The target was the bacterial CRISPR-associated protein Cas2.

Target sequence: MKQAIWLSYDLGVRGDYEGLYAWLDKHQAKECGDNIAHFIYDYTDSLRDDLKADLAQAVQLDKRSRLYVIYQNSDTQTIKGTFLFGGRKASPWLGFADATEEQTDDGA

Starting nanobody (VHH), numbered sequentially along the chain: QLQLVESGGGLVQAGGSMRLSCAASGSFDAILSGWHRQAPGKQRELVAAIILDNILYDDSVKGRFTISRDNTKNTVYLQMNSLKVEDTAVYYCARIDGDGGEFAYWGQGTQVTVSS

The predicted pose of the binder on its target:
Amino acid sequence: MKQAIWLSYDLGVRGDYEGLYAWLDKHQAKECGDNIAHFIYDYTDSLRDDLKADLAQAVQLDKRSRLYVIYQNSDTQTIKGTFLFGGRKASPWLGFADATEEQTDDGA
Amino acid sequence: QLQLVESGGGLVQAGGSMRLSCAASGSFDAILSGWHRQAPGKQRELVAAIILDNILYDDSVKGRFTISRDNTKNTVYLQMNSLKVEDTAVYYCARIDGDGGEFAYWGQGTQVTVSS
């Protein structure tokens, strides 16, 4: 099955961009903005699962890696998006309360 | 709670400029904020989007249109310069919610008409 997609990527300052760029070039991806690529992806069962497996094999990813895919169903005119890896950035203060509680939890 | 309100459309001469605005009601942290357009008899097409912190433009508008975001106002703008008759369309604001939503929320659209 073939699907036109936009892939938004942020691998961090020291991410494996060489691996990602080689993978994008193999798929004849076109640059359409800073850190966004557009190409037709050929998948078998699940676009999301196939993309996740393919990218995990081709690119060295870590906890800071963010890969988000956008695609449009031409029949229904609906647009969908989902993370392949990572998530949206948390607020800079998120988790500070939990970390403080973990450090003081054994005081009881 | 998720209401998208577009504004700024209207009639403009070719070569002119226009700015569209899309305000979201309430607190809204979007993964995608973008603009689509639909000309008569055509399918809706992506014009420009902010995806996470990345910006994309359709080739037909690169160098003429600029998308921007004011997070304090929860508003996304589309600055359209050097307008051409072929830019005539209904422009729709679209957003994808980052809290697990996969489908875009759409505004009602605003008409942009470029006269020769």

Every structure and binding effect described here was predicted by computation rather than measured.

## Round 1: I51R

I51R, in the nanobody's CDR2, sent computed binding sharply down from the starting design. Ile51 had rested against the target's Ser8, Ile36, Tyr68 and Ile70, a largely hydrophobic patch of β-strand residues. With arginine, no reliable bound structure emerged, probably because the patch could not accommodate a long, charged side chain. The starting design remained the current lead.

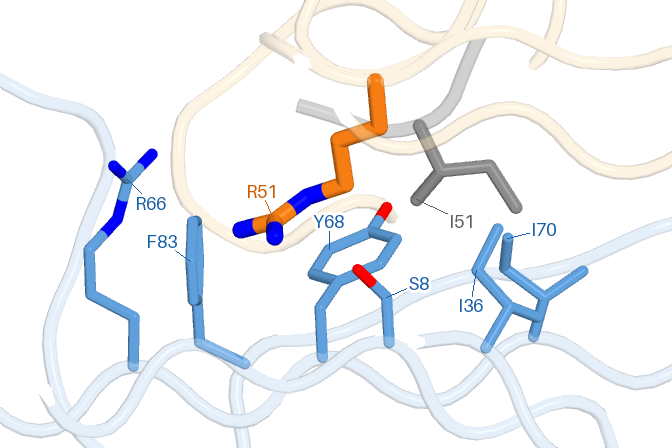
I51R overlaid on the earlier pose, with the old side chain in gray, the new one in orange and target residues, including Ser8, Ile36, Tyr68 and Ile70, in blue. Each close-up shows one of several predicted models, with close polar atoms joined by dashes; only those that persist from model to model count as bonds in the text.

## Round 2: L56I

L56I, also in CDR2, was predicted to impair binding severely and was dropped. Leu56 had packed against the target's Trp6, Cys32 and Ile36, whereas the variant could not be placed with confidence. Isoleucine matches leucine in size but branches closer to the backbone, so shape seemed to matter here as well as hydrophobicity.

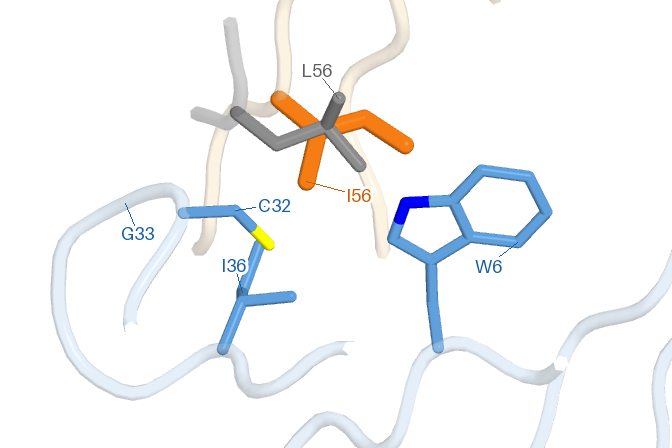
L56I beside target residues Trp6, Cys32, Gly33 and Ile36.

## Round 3: F103E

With F103E in CDR3, computed binding went up, and the variant became the current lead. Phe103 had leaned on the target's Lys80, while Glu103 lay against its Thr78. Elsewhere, binder Asp59 gained a salt bridge to target Lys30, and binder Ile96 met target Lys80. Glutamate may have suited these polar surroundings better than an aromatic ring, although it formed no salt bridge itself.

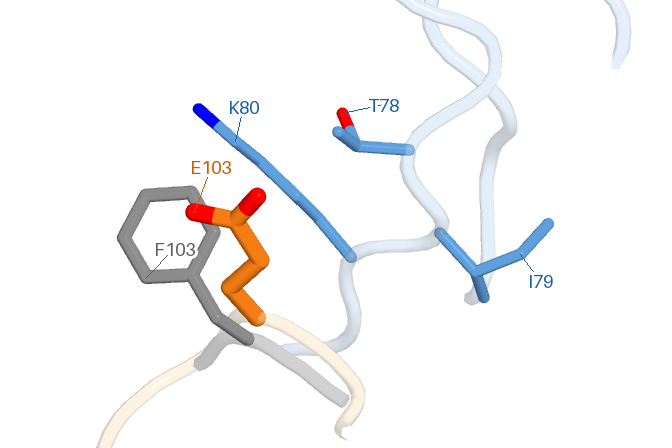
F103E with the target's Thr78, Ile79 and Lys80.

## Round 4: N54Y

The CDR2 mutation N54Y lowered computed binding greatly, leaving the current lead in place. Asn54 had hydrogen-bonded to target Ser8 and touched target Ile36. The tyrosine variant had no dependable pose, which suggested that a bulky ring could not stand in for the compact amide.

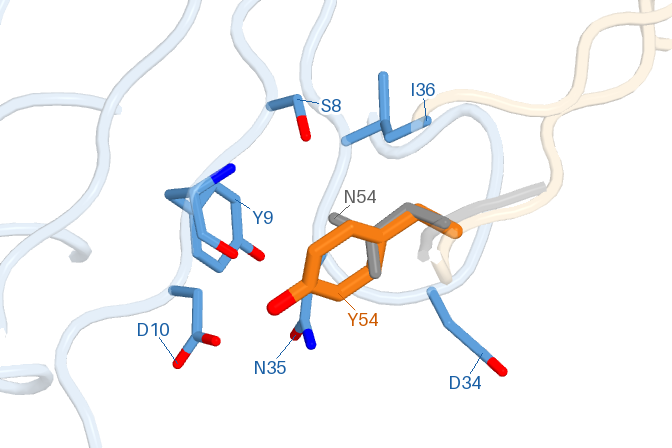
N54Y superimposed on the earlier pose, near target Ser8, Tyr9, Asn35 and Ile36.

## Round 5: E103A

E103A was predicted to impair binding heavily, so glutamate stayed. Glu103 had contacted target Thr78, and trimming it to a methyl group left the whole complex uncertain. Both phenylalanine and glutamate had reached this target strand, so alanine may simply have been too short. Losing the negative charge could also have contributed.

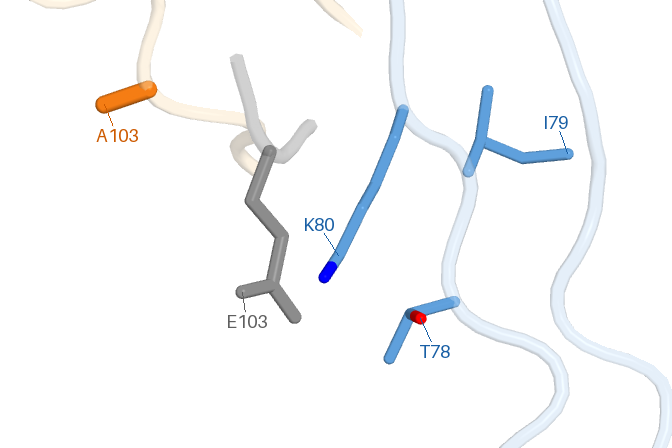
E103A laid over the earlier pose, alongside target Thr78, Ile79 and Lys80.

## Round 6: L32Q+L56Y

Computed binding fell far below the current lead's with L32Q+L56Y, and neither mutation was kept. In CDR1, Leu32 had touched target Ile70, while in CDR2, Leu56 had sat against target Trp6, Cys32 and Ile36. No convincing complex was found for the pair. Added polarity at position 32 or added bulk at 56 could have been responsible, but the effects could not be separated.

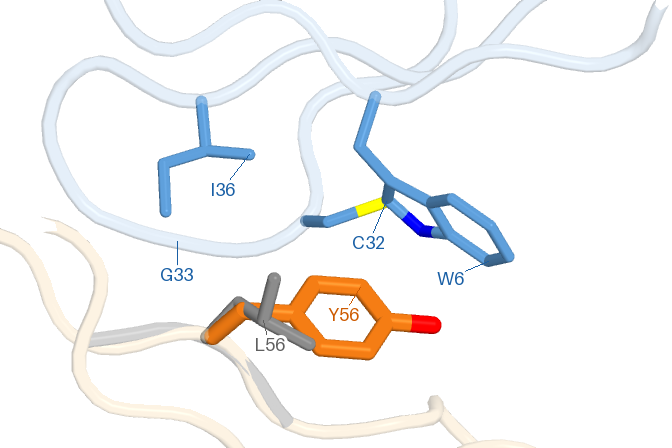
L56Y mapped onto the earlier pose, with target Trp6, Cys32 and Ile36.

## Round 7: L52V+L56T

The CDR2 pair L52V+L56T brought a large drop in computed binding and was set aside. Leu52 had lain against the rings of target Tyr68 and Phe83, and Leu56 against the patch around target Trp6. The variant's placement was unreliable. Both replacements were shorter and β-branched, and threonine added a hydroxyl, so either might have spoiled the hydrophobic fit.

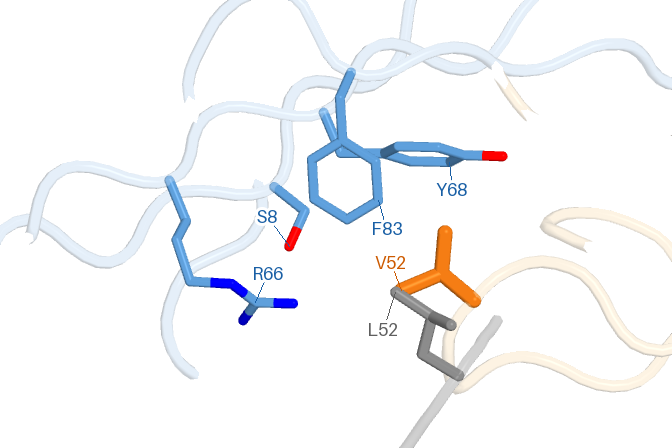
L52V among the target's Ser8, Arg66, Tyr68 and Phe83.

## Round 8: L56V

L56V was predicted to impair binding, and the current lead held. Val56 still touched target Cys32 and Ile36 but lost leucine's contact with target Trp6, while binder Asn54 picked up target Asp34. Reaching the tryptophan was plausibly part of leucine's advantage. Size alone could not be the explanation, however, since the larger isoleucine had fared worse than valine, a difference the contacts did not account for.

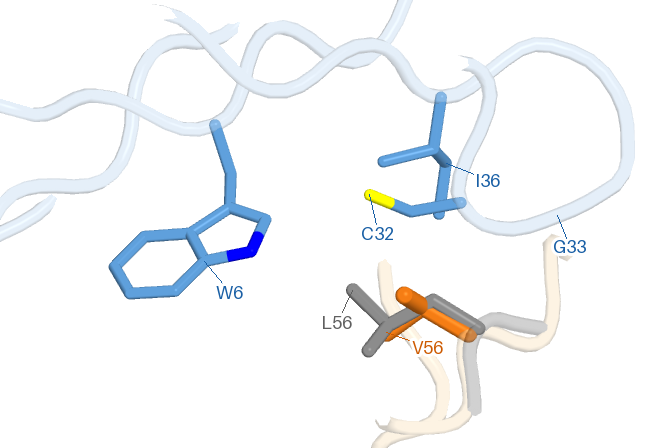
L56V next to target Trp6, Cys32, Gly33 and Ile36.

## Round 9: G98Q+E102D

G98Q+E102D, both in CDR3, raised computed binding and joined F103E in the current lead. Gly98 had only grazed target Arg88, whereas Gln98 had a side chain to lay against it. Asp102 preserved the backbone-to-backbone hydrogen bond with target Gly81, but gave up glutamate's packing against target Gly81 and Thr82 and its hydrogen bond to Thr82.

Further away, the backbone of binder Ile51 gained a hydrogen bond to target Ser8, and binder Asn54 gained one to the backbone of target Tyr9. The binder also lost Asp29's backbone hydrogen bond to target Arg88, and the packing of Leu32 and Ile96 against target Ile70 and Lys80, respectively. The gains may have outweighed the losses, but neither mutation could be credited alone.

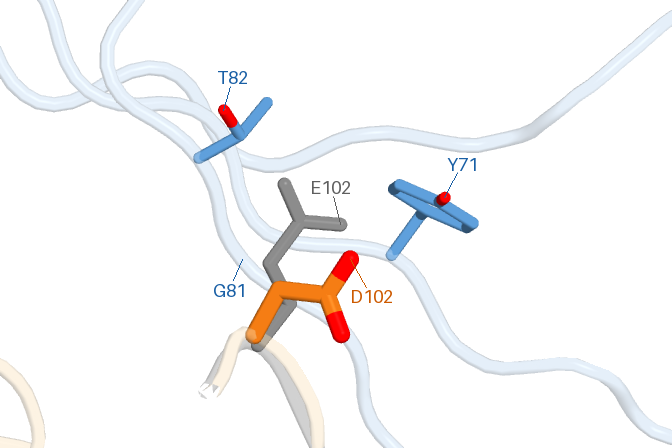
E102D with target residues Tyr71, Gly81 and Thr82.

## Round 10: I31K

Computed binding went down with I31K in CDR1, so isoleucine was retained. Ile31 had contacted target Tyr68 and Phe83, but lysine kept only Tyr68. Some contacts appeared elsewhere, including binder Lys62 against target Cys32, while CDR2 lost its newly gained hydrogen bonds and its contact with target Arg66. A branched hydrocarbon probably matched the aromatic pair better than a flexible, charged chain did.

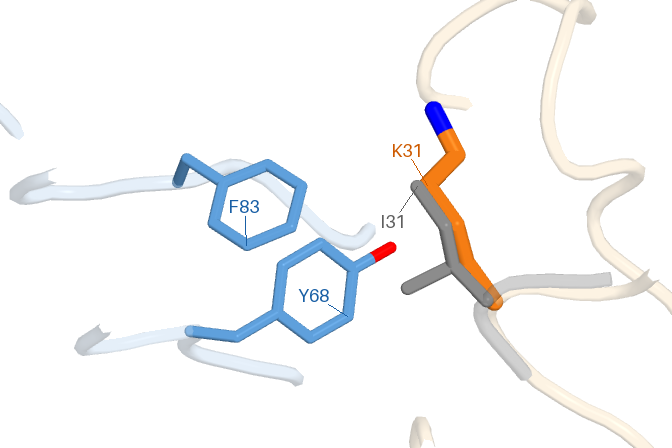
I31K beside the target's Tyr68 and Phe83.

## Round 11: I96M

The CDR3 mutation I96M was predicted to impair binding greatly and was not carried forward. Ile96 had only brushed target Tyr68, Ile79, Lys80 and Gly81, whereas methionine packed against Ile79, Lys80 and Gly81. CDR1 also gained contacts, but binder Ile51 lost its hydrogen bond and packing with target Ser8, and binder Leu52 lost target Arg66. Closer local packing may have come at the expense of CDR2's fit.

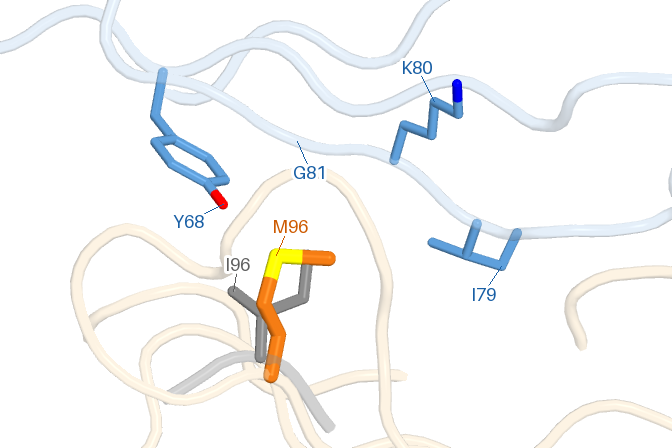
I96M among target Tyr68, Ile79, Lys80 and Gly81.

## Round 12: L32K

L32K drove computed binding steeply down, and the current lead was unchanged. Leu32 had made only glancing contact with target Ile70 and Ile79, yet the lysine variant yielded no trustworthy complex. Placing a charge beside those isoleucines likely carried a cost, since neither could replace the water that normally surrounds it.

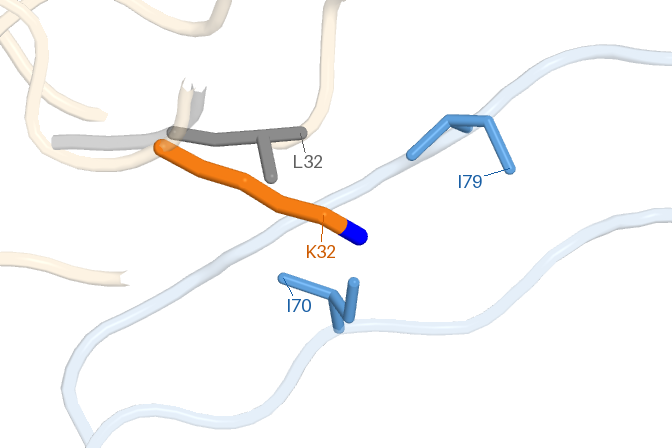
L32K overlaid on the earlier pose, near target Ile70 and Ile79.

## Round 13: L52G

L52G was predicted to weaken binding substantially and was discarded. Leu52 had packed against target Arg66, Tyr68 and Phe83, while glycine held no consistent contact. The hydrogen bonds from binder Ile51 to target Ser8 and from binder Asn54 to target Tyr9 also vanished. Gains elsewhere, such as a salt bridge from binder Asp29 to target Arg88, apparently could not offset the missing side chain and a possibly looser loop.

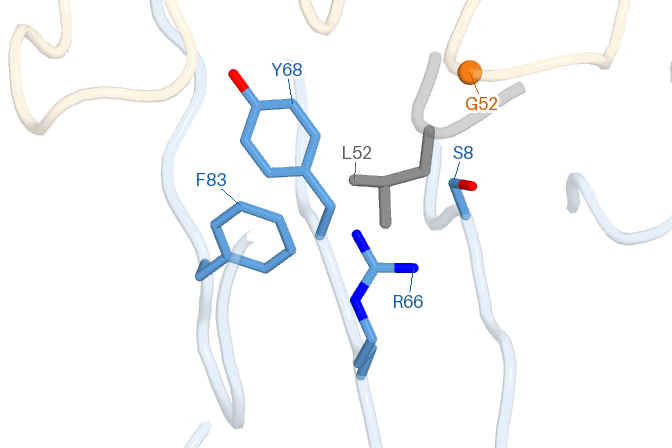
L52G with target Ser8, Arg66, Tyr68 and Phe83.

## Round 14: N54D+L56Y

With N54D+L56Y, computed binding dropped a long way, and the current lead stood. Asn54 had hydrogen-bonded to the target's Ser8 and Tyr9 backbone and touched its Asn35 and Ile36, while Leu56 had covered the target's Trp6 patch. The variant could not be positioned reliably. Aspartate lacks asparagine's side-chain hydrogen-bond donor, and tyrosine might have crowded the patch, but neither mutation was tested alone.

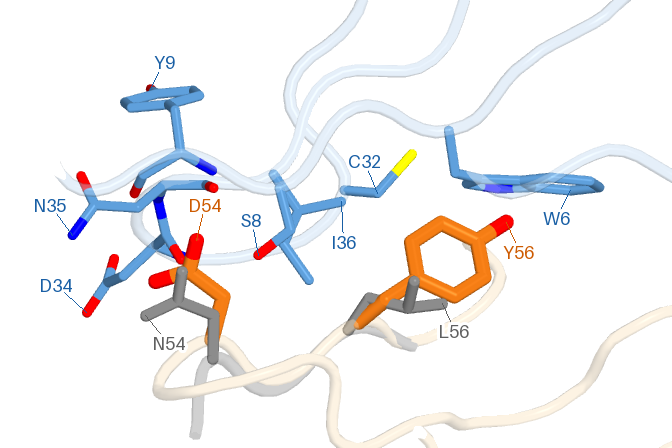
N54D+L56Y superimposed on the earlier pose, with target Trp6, Ser8, Tyr9, Cys32, Asn35 and Ile36.

## Round 15: L56F+I96T

L56F+I96T was predicted to impair binding severely, so both mutations were left behind. Leu56's packing against target Trp6, Cys32 and Ile36, and Ile96's light contacts around target Lys80, gave way to an uncertain pose. The ring may have been too large at position 56, or threonine too small and polar at 96.

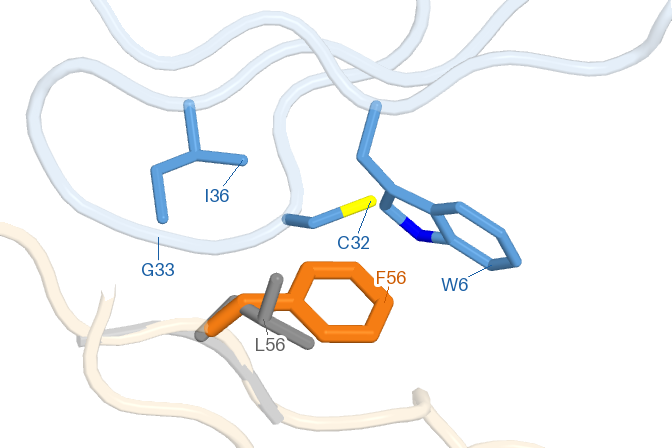
L56F laid over the earlier pose, beside target Trp6, Cys32 and Ile36.

## Round 16: L32F

L32F was predicted to improve binding, and the variant became the current lead. Where leucine had merely skimmed target Ile70 and Ile79, phenylalanine packed against both. Binder Asp29 also gained a salt bridge to target Arg88, and binder Leu52 and Ile96 gained contacts with target Tyr9 and Lys80, respectively. The larger nonpolar side chain seemed to fill available space, consistent with lysine's poor showing at the same hydrophobic spot.

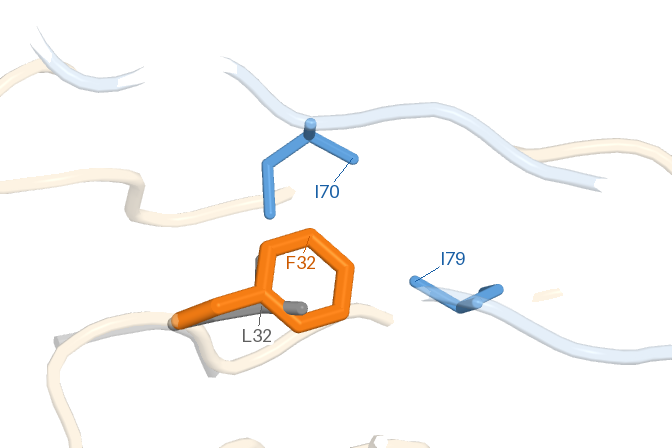
L32F alongside the target's Ile70 and Ile79.

## What the predictions favored

The best design overall carried L32F+G98Q+E102D+F103E, and its computed binding was far better than the starting design's.

Its sequence: QLQLVESGGGLVQAGGSMRLSCAASGSFDAIFSGWHRQAPGKQRELVAAIILDNILYDDSVKGRFTISRDNTKNTVYLQMNSLKVEDTAVYYCARIDQDGGDEAYWGQGTQVTVSS

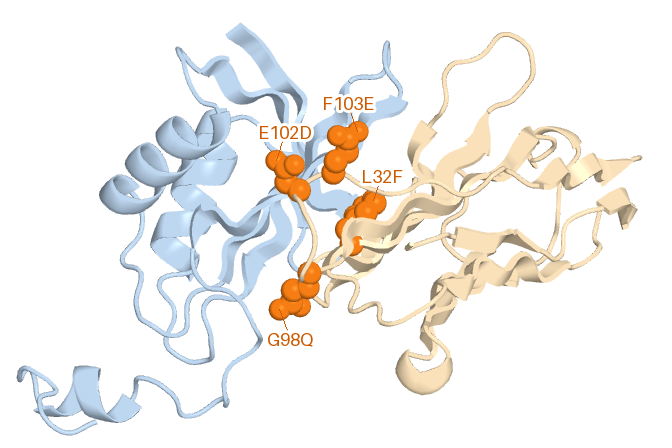
The whole final complex, with Cas2 in pale blue, the nanobody in pale orange and the side chains that differ from the start as orange spheres.

The predictions favored well-fitted hydrophobic side chains against the target's strands. In CDR1, that meant Ile31 against target Tyr68 and Phe83, and Phe32 across target Ile70 and Ile79. In CDR2, it meant Ile51 against target Ile36, Tyr68 and Ile70, Leu52 against target Arg66, Tyr68 and Phe83, and Leu56 against target Trp6, Cys32 and Ile36. Among them, the small amide of binder Asn54 supplied hydrogen bonds to the target's Ser8 and nearby backbone.

Around this core, the favored design was more polar. Binder Glu103 lay against target Thr78 and Lys80, while binder Gln98 and Asp102 were supported only as a pair. The backbones of binder Asp102 and Ala104 bonded to those of target Gly81 and Ile79. Salt bridges joined binder Asp29 and Asp99 to target Arg88, and binder Asp59 to target Lys30, though these positions were never mutated.

On the binder, the predictions argued against positive charges at 31, 32 and 51, a bulky ring at 54, methionine at 96, and stripping back the side chains at 52 or 103. At position 56, they preferred leucine even to its close relatives isoleucine and valine.